# Fitting an antibody to a Streptomyces carrier domain

A protein surface that mixes charged side chains, exposed backbone and nonpolar patches poses an awkward chemical problem: a binder must cover it closely while compensating the polar groups it takes out of water. Here the surface belongs to a carrier domain-containing protein from Streptomyces, and the binder is an antibody Fv.

Target sequence: MAEVRDQIRSFIIKEILKGGSEDDLADDLNLRESGVLNSLATMQLVTFIEDEFGIDVALHDPRLHFTTVTHLTQYVKDRQAQPDER

Starting design: VH: QVQLLESGGKLVKPGGSLRLSCAASGFTFSRYSMIWIRQAPGKGLEWISYISVVRGQTIYADSLMGRFTISRDNAKNSLYLQMNSLRTEDTAVYYCARGPNGVDEETGELKYDEHWGQGTLVTVSS VL: DIVMTQSPLSLPVTPGEPASISCRSSQSLLLGKFMTLLEWYLQKPGQSPQLLIYLEDIRASGVPDRFSGSGSGTDFTLKISRVEAEDAGVYYCMQSLEDPRTFGGGTKVEIK

The two are predicted to dock like this:
């Protein structure tokens, strides 16, 4: 099974950055300040996270977690440990 | 200490060209996107151009009509704005800025601040 | 481009009194069901602009708690609970939802 980190990184590199190497995306790189996440890219990433991991992002305020791959990975892992209820 | 210092502003005639510089220090310049903002005398702020970290994507305000080019030299910690076909409407103080959302490079903790330079005046007049 | 409209254009205030500044966007600034991409800036006389509020309602580092932001997807308010002399200047809202980012026209706060 792919780790959450690897799935998030693969999506960003493939779909947002449209290819490139693993070295283009450091885990501690600020995604908004570096230009990786503009508004469209943010919506693409949110959709991916909701579909891939079964998370409803609106139920928890993620505003300060969409900052680095490291913080986002931890956010997803925390939500998997305490799944959303419908 | 984060510092941004713009230079190169001067009086130029309409139709002329000018290159602005922004010298950066106190942070890892290559890890941040950079922005140019201008303010005409007695007027409001106008966001005009942006350059990203990853792959150097550039964005311009439509008002520039393709006349300006943003660039950076990470080895020199410098941001540039090449301005061509200058018009009187381009008269403004030009600021460089590092965006408002940062991460402490040593700890990885969220550090939310924003830094602007002092500005450099460009006057376009006959 | 998203149009940002501020009111009032000028706001004289007495020290110690509250102040309220309005900003309206031409479209919703809500992204991903959870982020409203609106910022507030202050430009004090003779100074570069400084960030006050980001993401609609979060104070930037070092900004006193007398400043607060609120709003909906298109209507936003900056409040100063007790205006002080150093709060004089021009306040701008800015949307960061779409590039190019755009500022409101500004509200000049003057101390009477």
């Amino acid at each position: 099974m792919a780790e959450v980190r690897d799935q998030i990184r693969s999506f960003i590199i493939k779909e947002i950055l449209k290819g490139g190497s693993e070295d283009d995306l450091a885990d501690d790189l600020n995604l908004r300040e570096s230009g990786v996440l503009n508004s469209l890219a943010t919506m693409q990433l949110v959709t991916f996270i909701e579909d891939e991991f079964g998370i409803d992002v609106a139920l928890h305020d993620p505003r300060l977690h969409f900052t680095t791959v490291t913080h986002l990975t931890q956010y997803v892992k925390d939500r998997q440990a305490q799944p959303d209820e419908r | 200490q984060v510092q941004l210092l713009e230079s190169g502003g001067k009086l130029v005639k309409p139709g002329g060209s000018l290159r602005l510089s922004c010298a950066a220090s106190g942070f890892t310049f290559s890890r941040y996107s950079m922005i140019w903002i201008r303010q005409a005398p007695g007027k409001g702020l106008e966001w005009i151009s942006y350059i990203s970290v990853v792959r150097g994507q550039t964005i311009y305000a439509d008002s520039l009509m393709g006349r300006f080019t943003i660039s950076r030299d990470n080895a020199k910690n410098s941001l540039y704005l090449q301005m061509n076909s200058l018009r009187t409407e381009d008269t403004a103080v030009y600021y460089c800025a590092r965006g408002p959302n940062g991460v402490d490079e040593e700890t990885g903790e969220l550090k939310y601040d924003e830094h602007w330079g002092q500005g450099t005046l460009v006057t376009v007049s006959s | 481009d998203i149009v940002m409209t501020q009111s009032p254009l000028s706001l004289p205030v007495t020290p110690g009194e509250p102040a309220s500044i309005s900003c309206r966007s031409s479209q919703s600034l809500l992204l991903g069901k959870f982020m409203t991409l609106l910022e507030w800036y202050l430009q004090k006389p003779g100074q570069s602009p400084q960030l006050l509020i980001y993401l609609e309602d979060i104070r930037a580092s070092g900004v006193p708690d007398r400043f607060s932001g609120s709003g909906s997807g298109t209507d936003f308010t900056l409040k100063i609970s007790r205006v002080e002399a150093e709060d004089a200047g021009v306040y701008y809202c800015m949307q960061s939802l779409e590039d190019p980012r755009t500022f409101g026209g500004g509200t000049k706060v003057e101390i009477k």

Numbering runs sequentially along each chain. Binder residues are marked VH or VL, and unmarked residues belong to the target. All structures are computed, and each outcome is estimated from the modelled interface rather than measured. Every candidate is made from, and compared with, the working design, meaning the best so far.

## The acidic stretch from Asp24 to Glu33 and its surroundings

Predicted binding after VH Arg31Lys/Tyr50Glu/Gly108Arg is far weaker. In the starting design, VH Arg31 forms a salt bridge with Asp28, VH Tyr50 grazes Ser34 and Gly35, and VH Gly108 lies at the edge of His71. The candidate cannot be placed reliably on the target. A new carboxylate near this acidic stretch may be unfavorable, but the mutations cannot be judged separately.

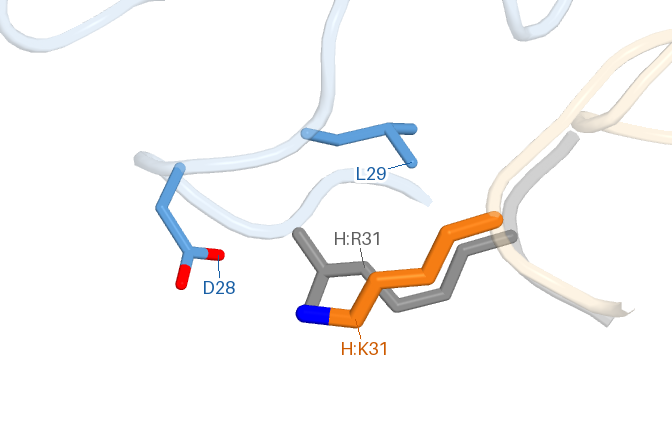
VH Arg31Lys beside Asp28 and Leu29, with the candidate laid onto the earlier pose, the old side chain gray, the new one orange and target residues blue. The close-ups each come from a single predicted structure, whose polar contacts are dashed; the text goes by what most predictions agree on, which may be fewer bonds.

With VH Pro100Tyr/Gly102Arg and VL Lys33Arg, the binder is expected to grip the target about as well as before. VH Tyr100 only brushes Asn30 and Glu33, and VH Arg102 finds no lasting partner. VL Arg33 gains salt bridges to Glu50 and Asp56, while VL Leu55 loses its packing against Arg63. The new ion pairs may repay little more than the cost of shedding water.

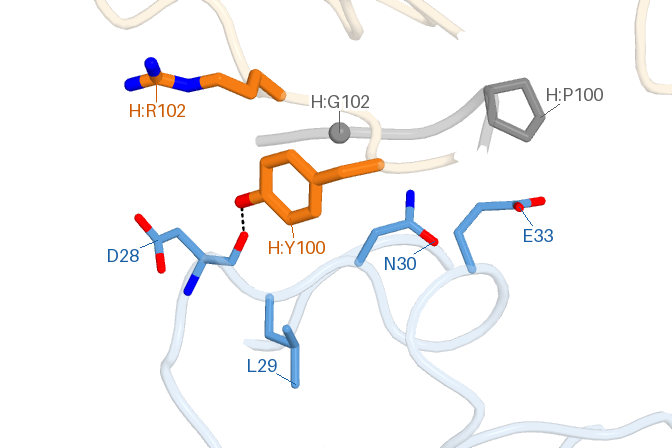
VH Pro100Tyr/Gly102Arg near Asp28, Asn30 and Glu33, with the old binder laid onto the new pose.

Against the working design, VH Arg55Gly/Glu105Pro with VL Met35Pro is predicted to make a far poorer binder, with no dependable pose. Glycine removes the VH Arg55 side chain, which pairs with Asp24 and hydrogen-bonds to the backbone of Leu17 and Gly19. Proline replaces VL Met35, which rests against Arg63, and either new proline could also distort its loop.

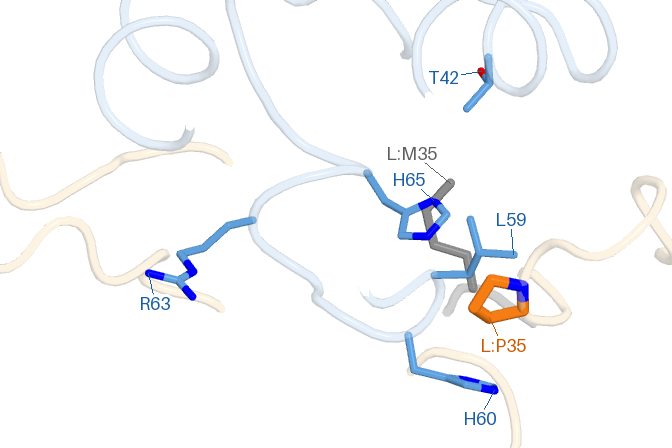
VL Met35Pro with Thr42, His60 and Arg63.

Computed binding, given VH Val54Ser/Pro100Tyr/Asn101His, drops sharply, and the binder's position becomes uncertain. VH Val54 originally covers Leu17 and Val36, a nonpolar setting that serine probably suits poorly. The other mutations might disturb the hydrogen bond from the VH Asn101 backbone to Glu33.

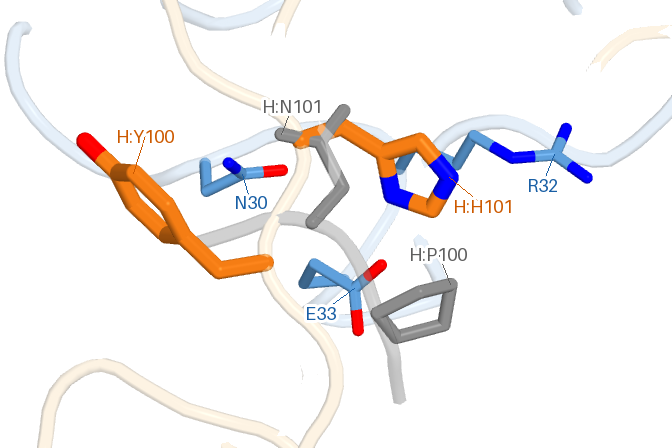
VH Pro100Tyr/Asn101His beside Asn30, Arg32 and Glu33.

VH Tyr50Leu/Gly102Val brings essentially no change in predicted binding. VH Leu50 gives up a glancing contact with Ser34 and Gly35, while VH Val102 skims Asn30 and Thr67 where glycine skims Asn30 and Glu33. Only marginal contacts are exchanged, which fits the outcome.

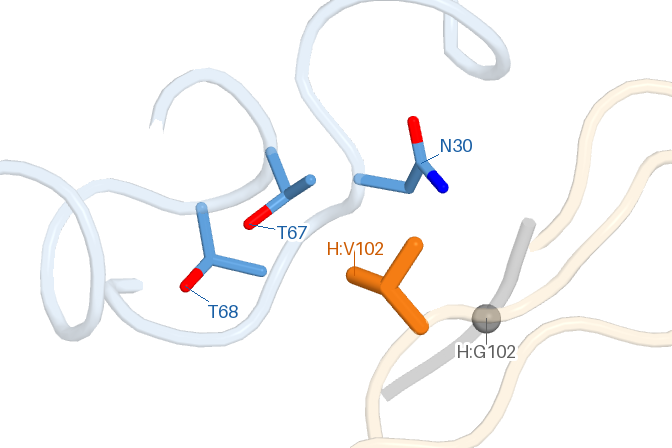
VH Gly102Val near Asn30, Thr67 and Thr68, with the old binder laid onto the new pose.

Modelled binding after VH Pro100Ala/Asn101Gln/Gly108Leu is about the same. VH Ala100 settles against Glu33, VH Leu108 against His71 and VH Val53 against Leu29, and VH Tyr50 bonds to the backbone of Glu33 and Ser34. However, VH residue 101 loses its backbone hydrogen bond to Glu33, which may offset these gains.

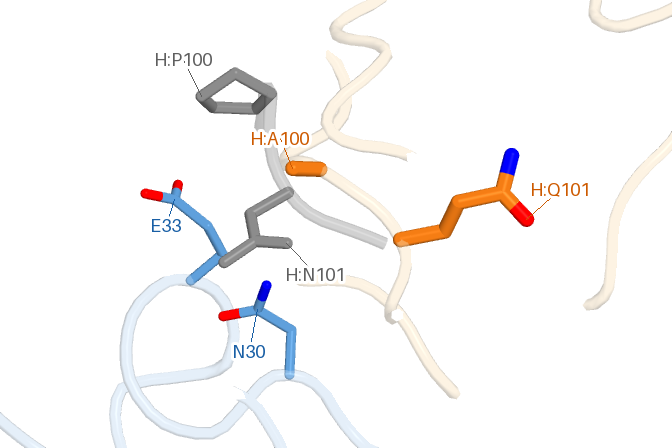
VH Pro100Ala/Asn101Gln beside Asn30 and Glu33, with the old binder laid onto the new pose.

## Asp28 and the helix from Ser39 to Val46

With VH Arg31Lys and VL Leu97Pro, the predicted grip is about the same. Lysine preserves the salt bridge to Asp28, suggesting that either cation serves and that this mutation alone does not explain the first candidate. Proline, which has no amide hydrogen, loses the backbone bond to Ser39. VL Leu31 also leaves Met43, while VL Leu37 meets Arg32. The starting sequence remains the working design.

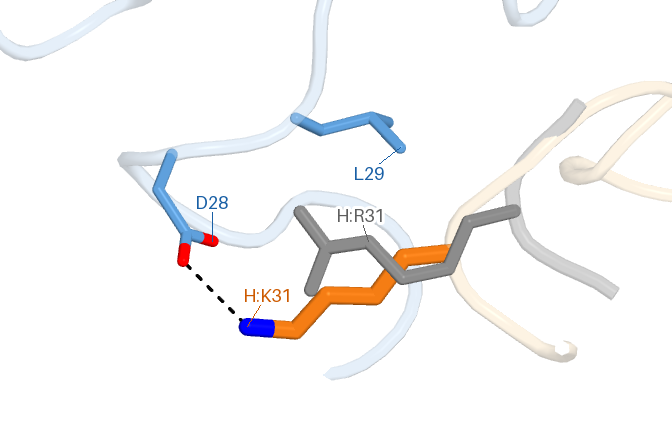
VH Arg31Lys beside Asp28 and Leu29.

Against the working design, VL Gly32Val/Ser96Ile is predicted to give a better binder. Where glycine scarcely reaches Met43, VL Val32 fits against Thr42, Met43 and Val46, plausibly burying nonpolar helix surface. VL Ile96 trades a faint contact with Ser39 for a backbone hydrogen bond to Arg32. Elsewhere, VH Tyr50 and VH Asn101 gain bonds to the backbone of Gly35 and Asn30, respectively. Neither mutation can take sole credit, and both are carried forward.

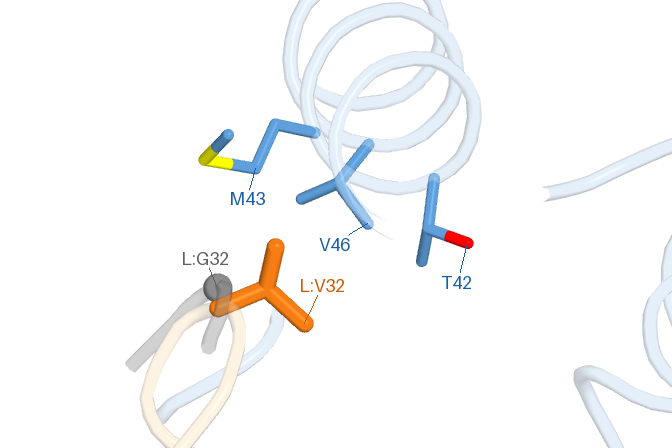
VL Gly32Val with Thr42, Met43 and Val46.

Expected binding, given VH Ser52Pro and VL Leu31Ile/Asp57Gln, falls steeply, and no trustworthy pose emerges. Glutamine removes the charge with which VL Asp57 pairs with Arg63. Isoleucine moves the branch point of a side chain lying against Ser39 and Thr42, and proline may strain the VH loop beside Ser34 and Gly35. Any of these could contribute.

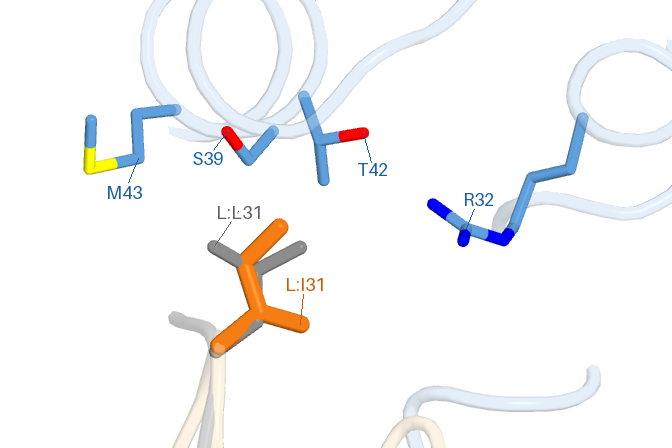
VL Leu31Ile with Arg32, Ser39, Thr42 and Met43.

## Polar contacts on both sides of the site

VH Arg31Ala with VL Asp57Ser/Arg101Asn yields a far worse predicted binder, whose placement is unresolved. Each original residue forms a salt bridge: VH Arg31 with Asp28, VL Asp57 with Arg63, and VL Arg101 with Glu33. The replacements are all neutral, so these charge pairs appear to matter collectively.

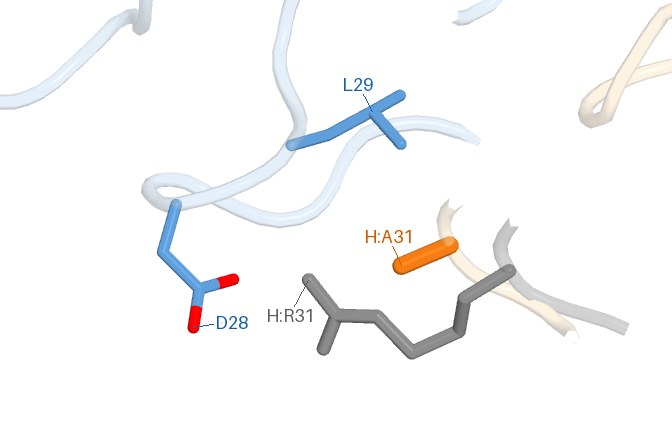
VH Arg31Ala beside Asp28 and Leu29.

Computed binding after VH Arg55Tyr and VL Leu55Glu is far weaker, again without a reliable pose. In the working design, VH Arg55 lies against Leu17 and bonds to its backbone, an arrangement that a rigid tyrosine may not reproduce. VL Leu55 bonds to Arg63 through its own backbone, so a glutamate there is not assured of a salt bridge.

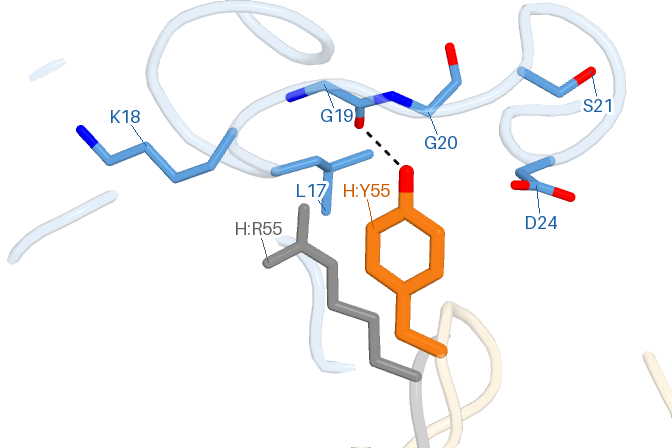
VH Arg55Tyr with Leu17, Gly19 and Asp24.

With VH Gly99Ala and VL Tyr54Arg, the binder is predicted to grip the target better, and both mutations enter the working design. VH Ala99 makes a faint new contact with Glu33, while the framework residue VL 54 only grazes Leu64 as either tyrosine or arginine. These contacts do not explain the gain, although alanine might steady the CDR-H3 loop.

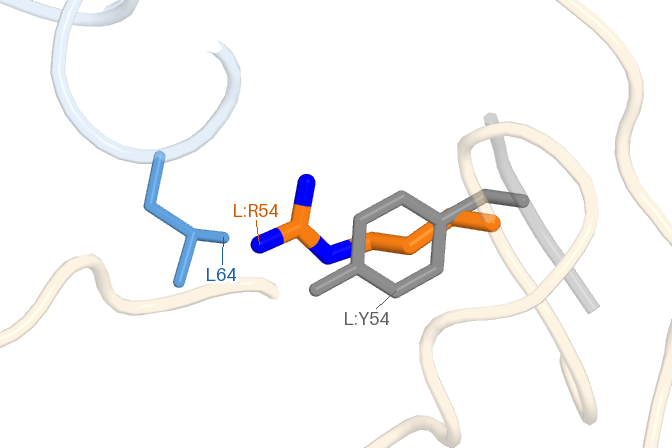
VL Tyr54Arg beside Leu64.

## Arg32 and the surface beneath CDR-H3

Against the working design, VL Leu31His/Leu37Asp is predicted to leave a poorer binder. VL Asp37 turns packing against Arg32 into a salt bridge, while VL His31 keeps Ser39 and Thr42 but loses Met43. VH Leu110 also parts from His71, and VL Phe34 from Arg63. The ion pair apparently fails to make up for the combined loss of packing.

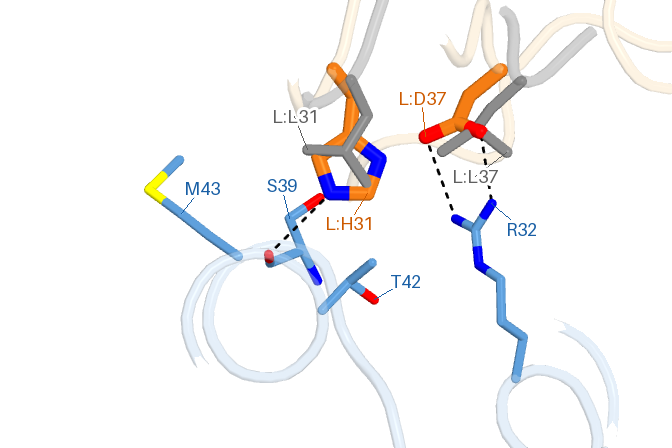
VL Leu31His/Leu37Asp with Arg32, Ser39, Thr42 and Met43.

Modelled binding, given VH Val103Leu and VL Leu37Phe/Arg54Tyr, rises. The longer VH Leu103 retains Asp28 and His71 and extends to Thr68 and Thr70. VL Phe37 stays against Arg32, where an aromatic ring could suit the guanidinium group. VH Tyr112 gains packing with Glu33 and VL Met35 with Phe66, although VH Leu110 leaves His71. All three mutations are kept. They include the return of VL Tyr54, which suggests that arginine there is dispensable.

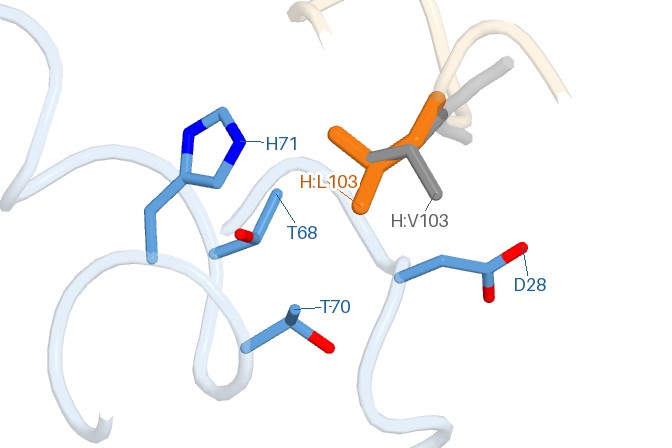
VH Val103Leu with Asp28, Thr68, Thr70 and His71.

VH Pro100Tyr/Gly102His gives a far worse predicted binder. VH Tyr100 stays against Glu33 and adds a backbone hydrogen bond, but VH His102 loses glycine's backbone-to-backbone bond with Asp28. VH Asn101 loses its contacts with Leu29 and Asn30, and VH Tyr112 its hydrogen bond to Glu33. Earlier candidates tolerate this tyrosine, and arginine or valine at VH 102, so the cause may be histidine itself or a loop that now sits more closely.

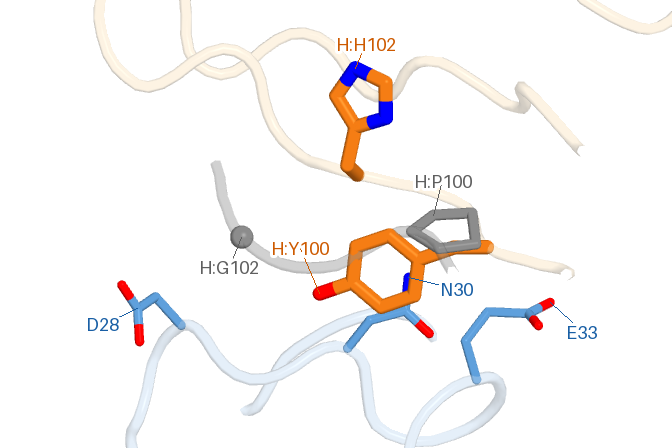
VH Pro100Tyr/Gly102His beside Asp28, Asn30 and Glu33.

Predicted binding after VH Leu103Asn/Tyr112Val and VL Leu31Glu is weaker. VH Asn103 exchanges broad packing for a hydrogen bond to Thr68, and VH Val112 no longer reaches Glu33. VL Glu31 gains a salt bridge to Arg32 and a hydrogen bond to Ser39 but gives up Met43. Once more, new polar contacts seem not to repay lost packing.

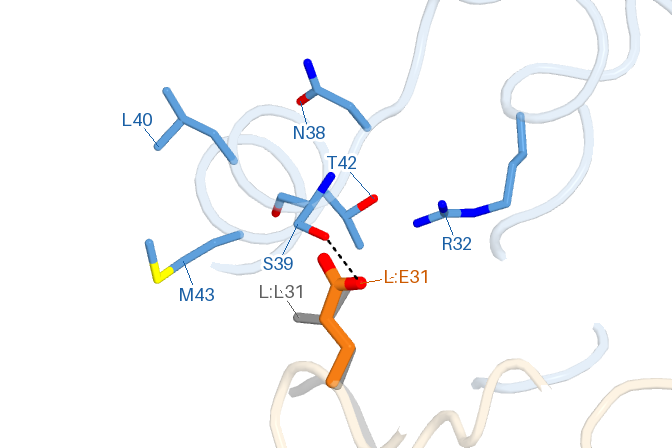
VL Leu31Glu with Arg32, Ser39, Thr42 and Met43.

## The interface as a whole

The best design overall carries VH Gly99Ala/Val103Leu and VL Gly32Val/Leu37Phe/Ser96Ile. It is predicted to bind far better than the starting design, and its interface is modelled with confidence.

Final design: VH: QVQLLESGGKLVKPGGSLRLSCAASGFTFSRYSMIWIRQAPGKGLEWISYISVVRGQTIYADSLMGRFTISRDNAKNSLYLQMNSLRTEDTAVYYCARAPNGLDEETGELKYDEHWGQGTLVTVSS VL: DIVMTQSPLSLPVTPGEPASISCRSSQSLLLVKFMTFLEWYLQKPGQSPQLLIYLEDIRASGVPDRFSGSGSGTDFTLKISRVEAEDAGVYYCMQILEDPRTFGGGTKVEIK

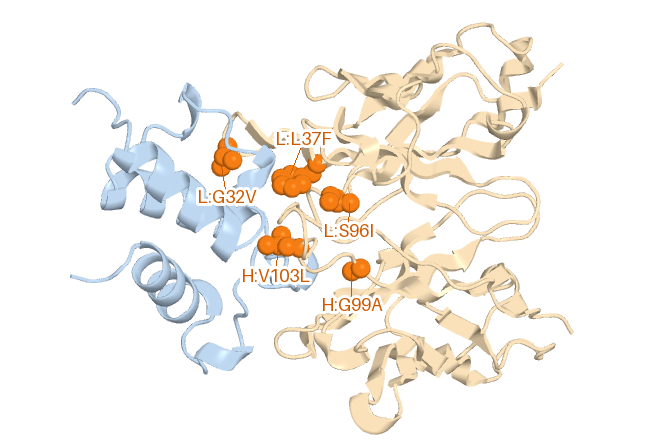
The final complex, with the target pale blue, the binder pale orange and side chains that differ from the start shown as orange spheres.

The predictions favor a binder that keeps its charged anchors and extends nonpolar contact between them. The anchors are arginine or lysine at VH 31 for Asp28, VH Arg55 for the backbone around Leu17, VL Asp57 for Arg63 and VL Arg101 for Glu33. The helix face from Thr42 to Val46 is best met by hydrophobic side chains at VL 31, 32 and 34. Valine at VH 54 covers Val36, phenylalanine at VL 37 lies against Arg32, and leucine at VH 103 spans Thr68, Thr70 and His71. Glycine is the safer choice at VH 102 once its backbone engages Asp28.

Because the mutations come in groups, these preferences remain inferences. The predictions argue against neutralizing the anchors, crowding a closely seated CDR-H3, or replacing well-packed hydrophobic residues with polar ones merely to add a salt bridge or hydrogen bond.